Client: How does an antibody grip a surface where exposed aromatic rings lie among charged and polar side chains? My target is a cold-shock DNA-binding domain protein from Rhodospirillales.

The target sequence: MAFGTVKWFNATKGYGFIQPEDGSKDVFLHVSDVQRSGLREPREGERLQYDLQQGQQGKVSATNLRQA

The starting antibody Fv: VH: QVQLVESGGGVVRPGRSLRLSCAASGFTFSSYPMNWVRQAPGKGLEWVAYINKDGSEKYYRDSVKGRFTISRDDSKNTLYLQMNSLRTEDTAVYYCARLNVPPLDDDGDWIFESVWGLGTTVTVSS VL: DIVMTQSPLSLSVTPGEPASISCRSSQSLVPSNSFSALDWYLQKPGHSPQLLIYLSSFRASGVPDRFSGSGSGTEYTLKISRVEAEDVGVYYCMQDLRPPLTFGQGTKLEIK

Computed backbone of the complex, before any changes:
């Protein structure tokens, strides 16, 4: 369980990034997870709670999104 | 396996029209936005037009607005570029491209991919 | 429109030596210190462009780890740690933040 702030989200491209509060690498935010979590389109500056999903090359993405 | 094949290029005089086609295979065409990118002989790459996956949003470079129309027919897996009022400066190789897009769903790796066709040549000369 | 400016426009490199290509945008491609909508393409002679780097720093599939991208805001760099003969071609940066999508002028890499 982690917290972060939406840096940007591009609805046309279907993705964006979250800045984690702990100062770690930006976390990928995909429109499919937004929709699956029942949230409205994220806006820059919005604080979210989420789970981390690990990927290759040190990538992380956010799942199970909630407004914090 | 993923493939884009352009056709419809040719040699025409200024003021005439051409219609380019791009046949897509090996992926779910209707799920992706698509682009046309051109390259004049000996010059760099120049983006021309964009269409989103359901065709509701289209964007054009200023120099082609009002003359070119991007469209798609998902039932035929085909992207089109209708080029009217052609000018000599439109002379180029035209590429159909699925530019750098995220995966359709979040799998944790978010590997972006780009697919380009081989291009079709348009020559506008008097 | 966001103008993309590459430097140098031509580069001649001895095999095994490093190379560096710069790309500057006329506007920030993202708010500070985020992954940027900045991609690098290589067009080898006689071929269509191929994606090398996306989001300023991630290598596309099959791209050797001697290629690396960095930068943020308005300044971006592509580095090749040890140039090989198959690296010959024209390198383009492209912004994909907003239409119209724009490319740099290209940097031609040649083997000395």
């Amino acid at each position: 369980m982690a917290f972060g702030t939406v840096k940007w989200f591009n609805a046309t491209k279907g993705y964006g990034f979250i800045q984690p509060e702990d100062g770690s690498k930006d976390v990928f935010l995909h429109v499919s997870d937004v929709q699956r979590s029942g949230l409205r389109e994220p806006r820059e500056g919005e604080r979210l709670q989420y789970d981390l999903q690990q990927g290759q090359q040190g990538k992380v993405s956010a799942t199970n999104l909630r407004q914090a | 396996q993923v493939q884009l094949v352009e056709s419809g290029g040719g040699v025409v005089r200024p003021g005439r029209s051409l219609r380019l086609s791009c046949a897509a295979s090996g992926f779910t065409f209707s799920s992706y936005p698509m682009n046309w990118v051109r390259q004049a002989p000996g010059k760099g790459l120049e983006w021309v037009a964009y269409i989103n996956k359901d065709g509701s949003e289209k964007y054009y470079r200023d120099s082609v607005k009002g003359r070119f129309t991007i469209s798609r027919d998902d039932s035929k897996n085909t992207l089109y570029l209708q080029m009217n009022s052609l000018r000599t400066e439109d002379t180029a190789v035209y590429y159909c491209a699925r530019l750098n897009v995220p995966p359709l769903d979040d799998d944790g790796d978010w590997i972006f991919e780009s697919v380009w066709g081989l291009g079709t040549t348009v020559t506008v000369s008097s | 429109d966001i103008v993309m400016t590459q430097s140098p426009l031509s580069l001649s490199v001895t095999p095994g030596e490093p190379a560096s290509i710069s790309c500057r945008s006329s506007q920030s491609l993202v708010p500070s210190n985020s992954f940027s909508a900045l991609d690098w393409y290589l067009q080898k002679p006689g071929h269509s462009p191929q994606l090398l780097i996306y989001l300023s720093s991630f290598r596309a599939s099959g791209v050797p780890d001697r290629f690396s991208g960095s930068g943020s805001g308005t300044e971006y760099t592509l580095k090749i740690s040890r140039v090989e003969a198959e690296d010959v071609g024209v390198y383009y940066c492209m912004q994909d933040l907003r239409p119209p999508l724009t490319f740099g002028q290209g940097t031609k890499l040649e083997i000395k």

Consultant: It has to cover the rings without leaving buried charges unpaired. All structures and binding outcomes here are computed, not measured. Numbering is sequential along each chain. Binder residues are marked heavy or light, and the rest are the target's.

Client: With heavy D to E at position 106 and light L to I at position 55, does the binder become less sticky?

Consultant: Yes, it is predicted to be less sticky, so the start remains our incumbent, the best design so far. Heavy D106 hydrogen-bonds to target S32 and S61, while light L55 rests on Y15 and F17. The variant has no reliable pose, so the cause is unclear.

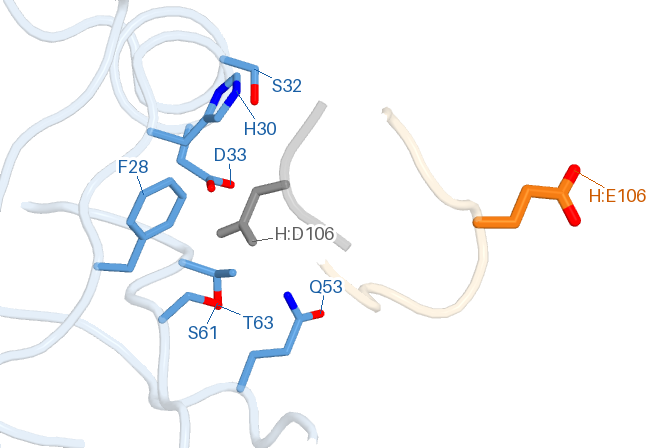
Heavy D to E at position 106, overlaid on the earlier pose, with the old side chain gray, the new one orange and target residues including H30, S32 and S61 blue. These views use one predicted model apiece and draw its polar contacts as dashes; the description keeps to bonds found in a majority of the models.

Client: Any binding penalty from heavy D to T at position 105 with light D to L at position 96?

Consultant: Yes, a large predicted penalty. Heavy D105 forms a salt bridge with R36, and light D96 with K13. Removing both charges plausibly hurts, but the variant cannot be placed with confidence.

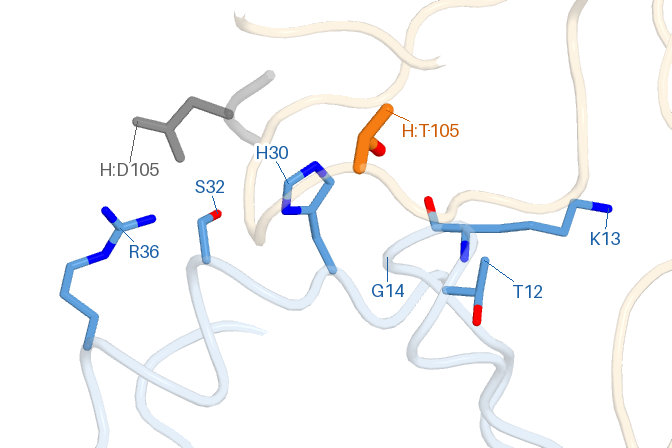
Heavy D to T at position 105, overlaid on the earlier pose near target S32 and R36.

Client: What's the verdict on light S to H at position 34 with light F to L at position 35?

Consultant: Indifferent: no real predicted change, so the incumbent stays. Light H34 trades a hydrogen bond to D26 for packing against K25. Light L35 loses D26 but still covers F17, which may be enough.

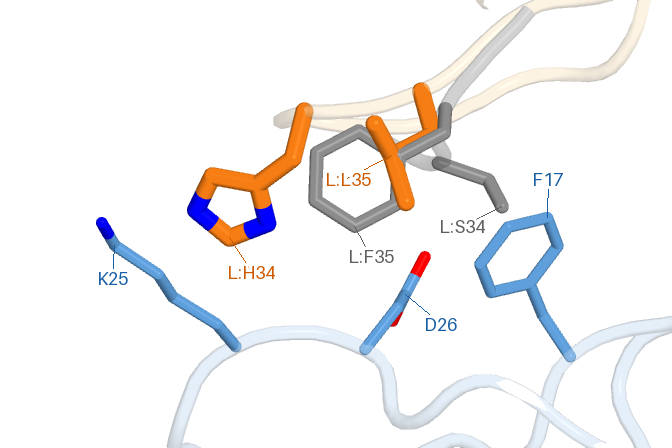
Light S to H at position 34 and F to L at position 35, in the new pose near target F17, K25 and D26.

Client: Can light N to S at position 33 with light A to L at position 37 out-bind the incumbent?

Consultant: Yes, it is predicted to, and both mutations carry forward. Light A37 has no steady contact, whereas leucine reaches W8, probably burying more of that ring. Light S33 bonds to K7 through its backbone, replacing the asparagine's hydrogen bond. Light S34 also meets W8, and light S32 bonds to E44.

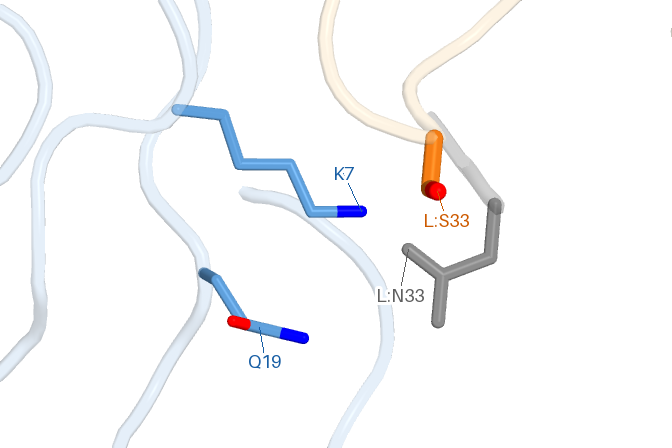
Light N to S at position 33, near target K7 and Q19.

Client: Is the binder less sticky with heavy I to V at position 111, light P to A at position 31 and light P to R at position 100?

Consultant: No, it is modelled as stickier and becomes the incumbent. Light A31 touches both W8 and F17, where proline meets only W8. Heavy position 111 still just grazes K59, and light position 100 has no steady contact either way. The pose shifts, bringing heavy P33 onto T12 and parting heavy D105 from R36, so no single mutation earns the credit.

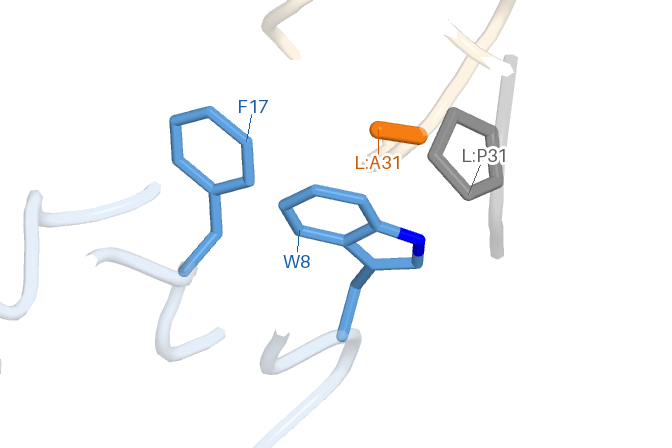
Light P to A at position 31, near target W8 and F17.

Client: Any penalty from heavy D to T at position 109 with light S to R at position 32?

Consultant: Yes, a large computed penalty. Light S32 sits against F17 and hydrogen-bonds to D26, while arginine pairs with E44 instead. Heavy position 109 makes only glancing contact before and after. The new salt bridge seems a poor substitute for serine's fit.

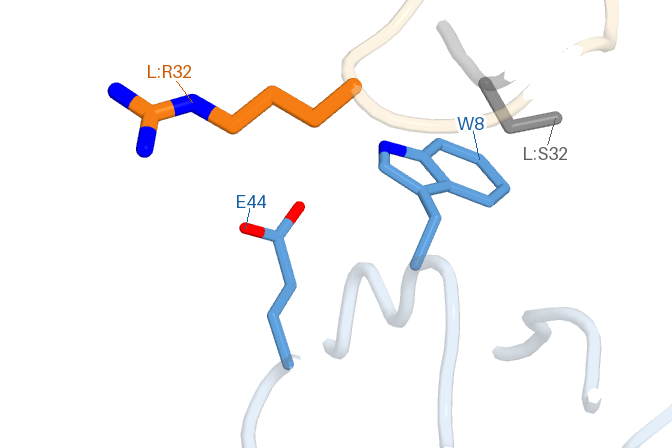
Light S to R at position 32, in the new pose near target W8 and E44.

Client: What's the verdict on light S to Y at position 32 with light S to K at position 33?

Consultant: Unfavorable: much weaker predicted binding. Both serines hydrogen-bond to D26. In a shifted pose, the tyrosine lies on W8 and the lysine's backbone bonds to K7. Losing the hold on D26 is a likely cost.

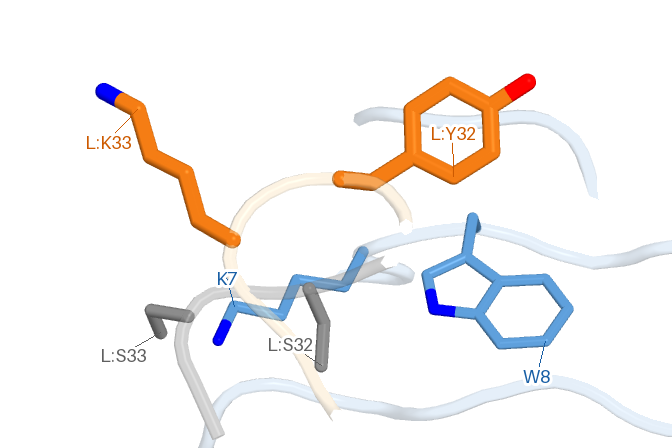
Light S to Y at position 32 and S to K at position 33, in the new pose near target K7 and W8.

Client: Can heavy F to L at position 112 out-bind the incumbent?

Consultant: No, it ties in the predictions and is not kept. Phenylalanine contacts Y15 and F28, and leucine retains only Y15, suggesting that a ring is dispensable here.

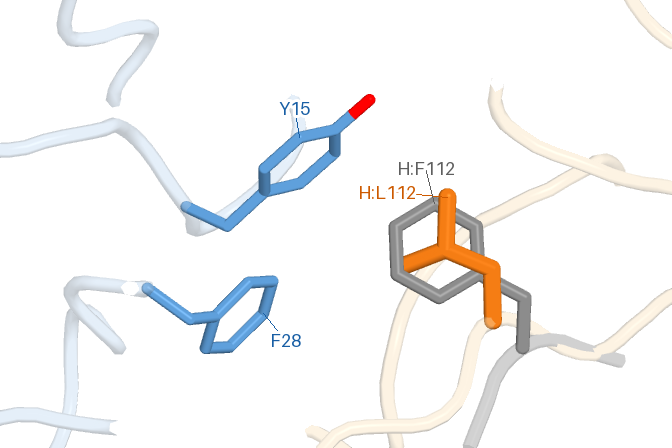
Heavy F to L at position 112, near target Y15 and F28.

Client: Does stickiness drop with heavy D to S at position 106, heavy F to K at position 112 and light L to F at position 55?

Consultant: No, it is predicted to be about equal, so the incumbent stays. Heavy K112 lets go of Y15 and F28, but light F55 covers both, along with the F17 that leucine already touches. One ring may be standing in for the other. Heavy position 106 loses only faint contacts.

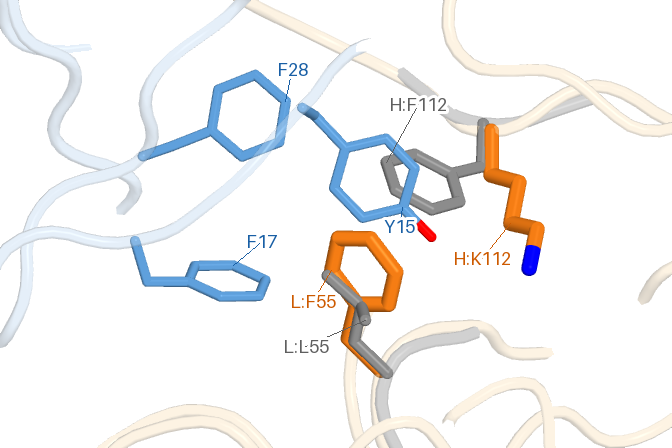
Light L to F at position 55 and heavy F to K at position 112, near target Y15, F17 and F28.

Client: Any penalty from heavy G to L at position 108 with light F to L at position 35?

Consultant: Yes, a large one is predicted. Heavy L108 loses glycine's backbone hydrogen bond to target S32. Light L35 keeps F17 and swaps D26 for F28, while light S34 loses its bonds to D26. Since light L35 is tolerated in an earlier variant, I suspect the loss of glycine, though the pose there is different.

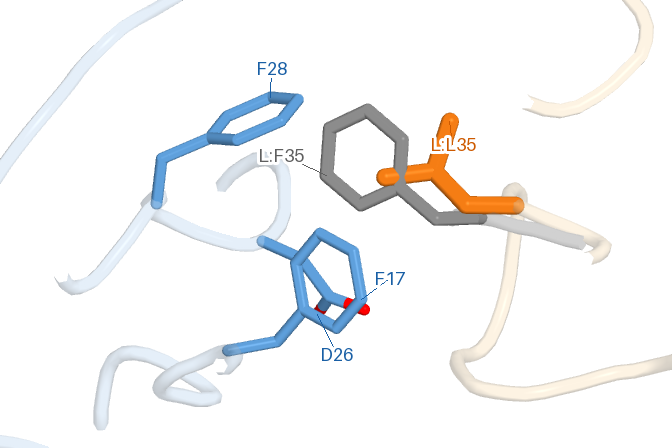
Light F to L at position 35, near target F17, D26 and F28.

Client: What's the verdict on heavy D to S at position 106 with light V to Q at position 30?

Consultant: Favorable: stronger predicted binding, and a new incumbent. Heavy D106 only brushes target H30 and S32, whereas serine packs against the first and makes a backbone hydrogen bond to the second. A neutral residue may sit more easily near acidic D33, although its earlier appearance comes in a tie. Heavy D105 also regains R36. Light position 30 has no steady contact either way, but could act indirectly.

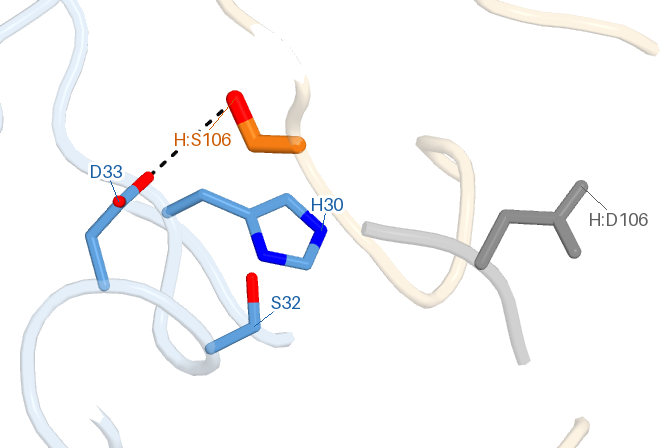
Heavy D to S at position 106, in the new pose near target H30, S32 and D33.

Client: Can heavy P to I at position 103 out-bind the incumbent?

Consultant: Yes, it is predicted to, and it carries forward. The contacts don't explain why: proline's backbone hydrogen bond to H30 disappears, isoleucine finds no steady partner, and heavy D105 loses R36 again.

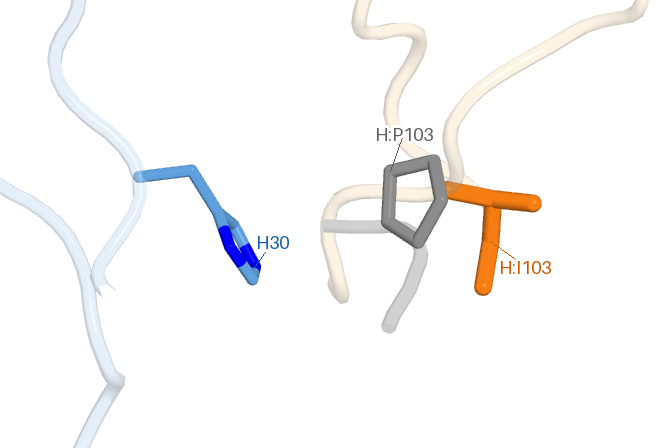
Heavy P to I at position 103, near target H30.

Client: With light L to A at position 37, does the binder become less sticky?

Consultant: Yes, far less sticky in the model. Light L37 lies against W8 and K13, and alanine reaches neither. This lone reversal isolates the leucine's value, which probably comes from nonpolar packing on the ring and the lysine's hydrocarbon stem.

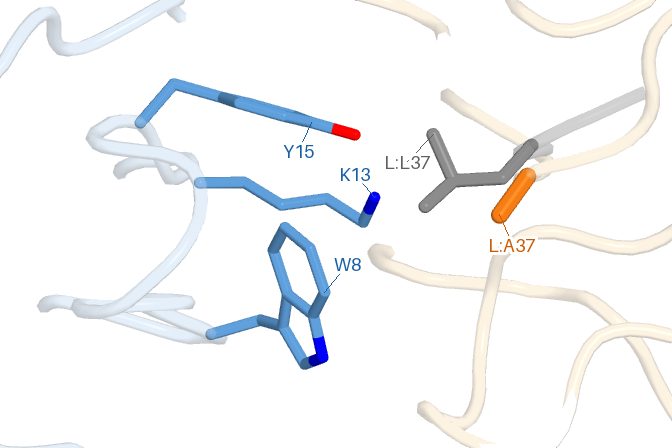
Light L to A at position 37, near target W8, K13 and Y15.

Client: Any penalty from light S to Y at position 32 with light F to R at position 35?

Consultant: Yes, a predicted penalty. Both positions keep F17 and D26, with tyrosine adding K7 and W8, and arginine a salt bridge to D26. However, light A31 loses F17, and light S33 and S34 lose backbone bonds to D26. The added contacts may come at the expense of the loop's fit.

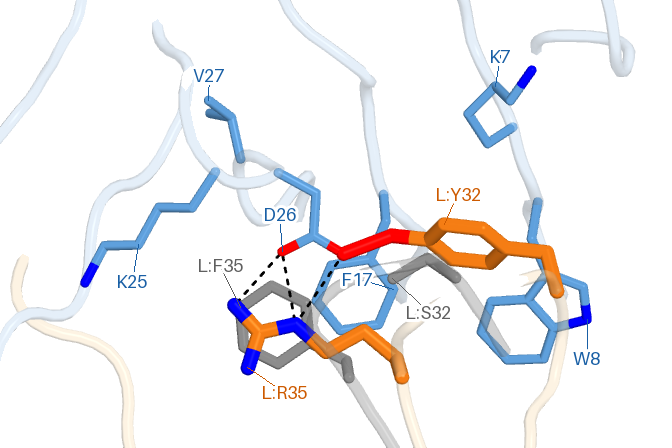
Light S to Y at position 32 and F to R at position 35, near target K7, W8, F17 and D26.

Client: What's the verdict on light A to P at position 31 with light L to A at position 37?

Consultant: Unfavorable: much weaker computed binding. Light P31 keeps W8 but loses F17, and light A37 gives up W8 and K13. Removing the leucine is very costly by itself, so proline's share is uncertain.

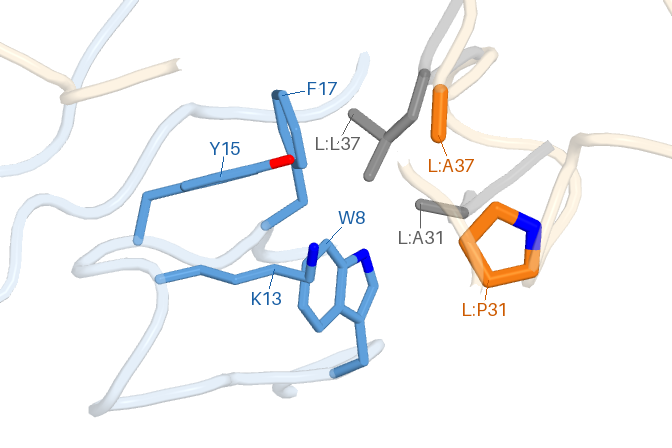
Light A to P at position 31 and L to A at position 37, near target W8, K13 and F17.

Client: Can a light chain with A to V at position 31, S to D at position 56 and F to Y at position 58 out-bind the incumbent?

Consultant: No, a tie is predicted, and the incumbent stays. Light V31 preserves the packing on W8 and F17. Light Y58 keeps K59 but loses Q57, and light position 56 still has no steady contact.

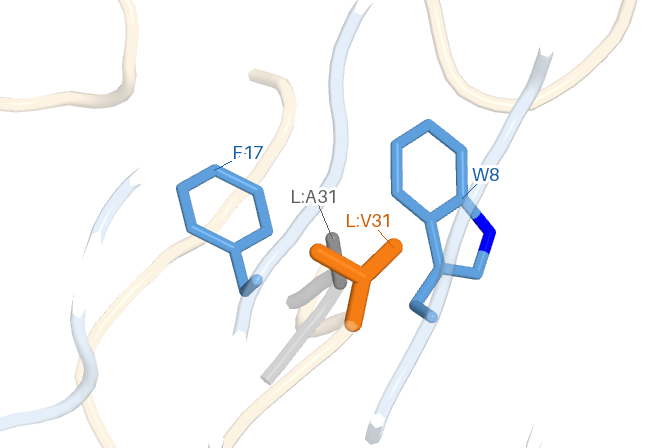
Light A to V at position 31, near target W8 and F17.

Client: Is the binder less sticky with light A to S at position 31, light L to F at position 37 and light L to F at position 97?

Consultant: Yes, it is predicted to be far less sticky. Light S31 leaves W8 and F17, light F37 keeps W8 but exchanges K13 for Y15, and light F97 loses a faint touch on W8. Light S32 and S33 also lose bonds to D26. Added polarity or bulk may unseat the loop, but the effects cannot be separated.

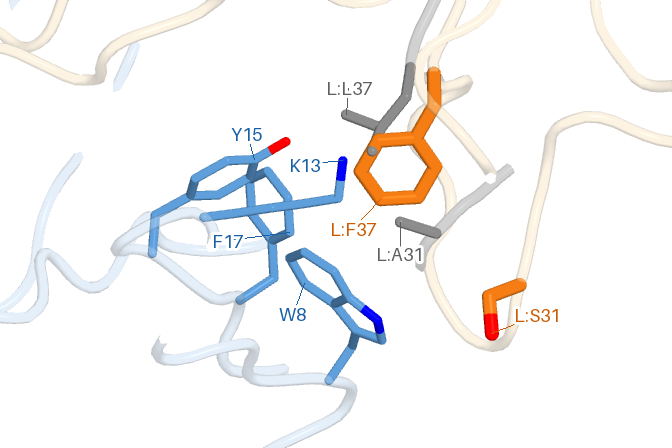
Light L to F at position 37 and A to S at position 31, near target W8, K13, Y15 and F17.

Client: Which design comes out best overall?

Consultant: The one carrying heavy I103, S106 and V111 with light Q30, A31, S33, L37 and R100. It is predicted to bind far better than the start, with a confidently modelled interface.

Its sequence: VH: QVQLVESGGGVVRPGRSLRLSCAASGFTFSSYPMNWVRQAPGKGLEWVAYINKDGSEKYYRDSVKGRFTISRDDSKNTLYLQMNSLRTEDTAVYYCARLNVPILDSDGDWVFESVWGLGTTVTVSS VL: DIVMTQSPLSLSVTPGEPASISCRSSQSLQASSSFSLLDWYLQKPGHSPQLLIYLSSFRASGVPDRFSGSGSGTEYTLKISRVEAEDVGVYYCMQDLRPRLTFGQGTKLEIK

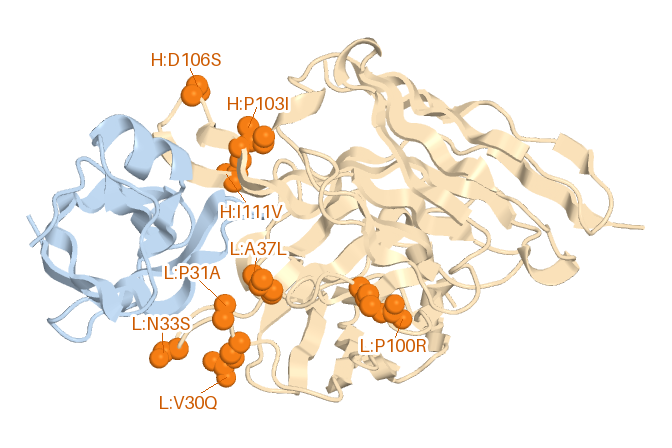
The whole final complex, with the target pale blue, the binder pale orange and side chains that differ from the start as orange spheres.

Client: So what does this target want from a binder?

Consultant: The predictions favor nonpolar cover for its aromatic rings, edged with hydrogen bonds. In the first light-chain binding loop, that means leucine at 37 against W8 and K13, alanine or valine at 31 over W8 and F17, and phenylalanine at 35 on F17. Serines at light 32 to 34 hold D26, largely through the backbone.

Heavy P102, W110 and F112 cover Y15, F28 and H30, with leucine also tolerated at heavy 112. Acidic light D96 and heavy D109 pair with K13 and K59, though neither is varied alone. Isoleucine is favored over proline at heavy 103, for no evident reason.

The predictions argue against shrinking light L37 to alanine. From combined mutations, they also caution against bulk at light 32 or heavy 108, and against new contacts that cost the light loop its hold on D26.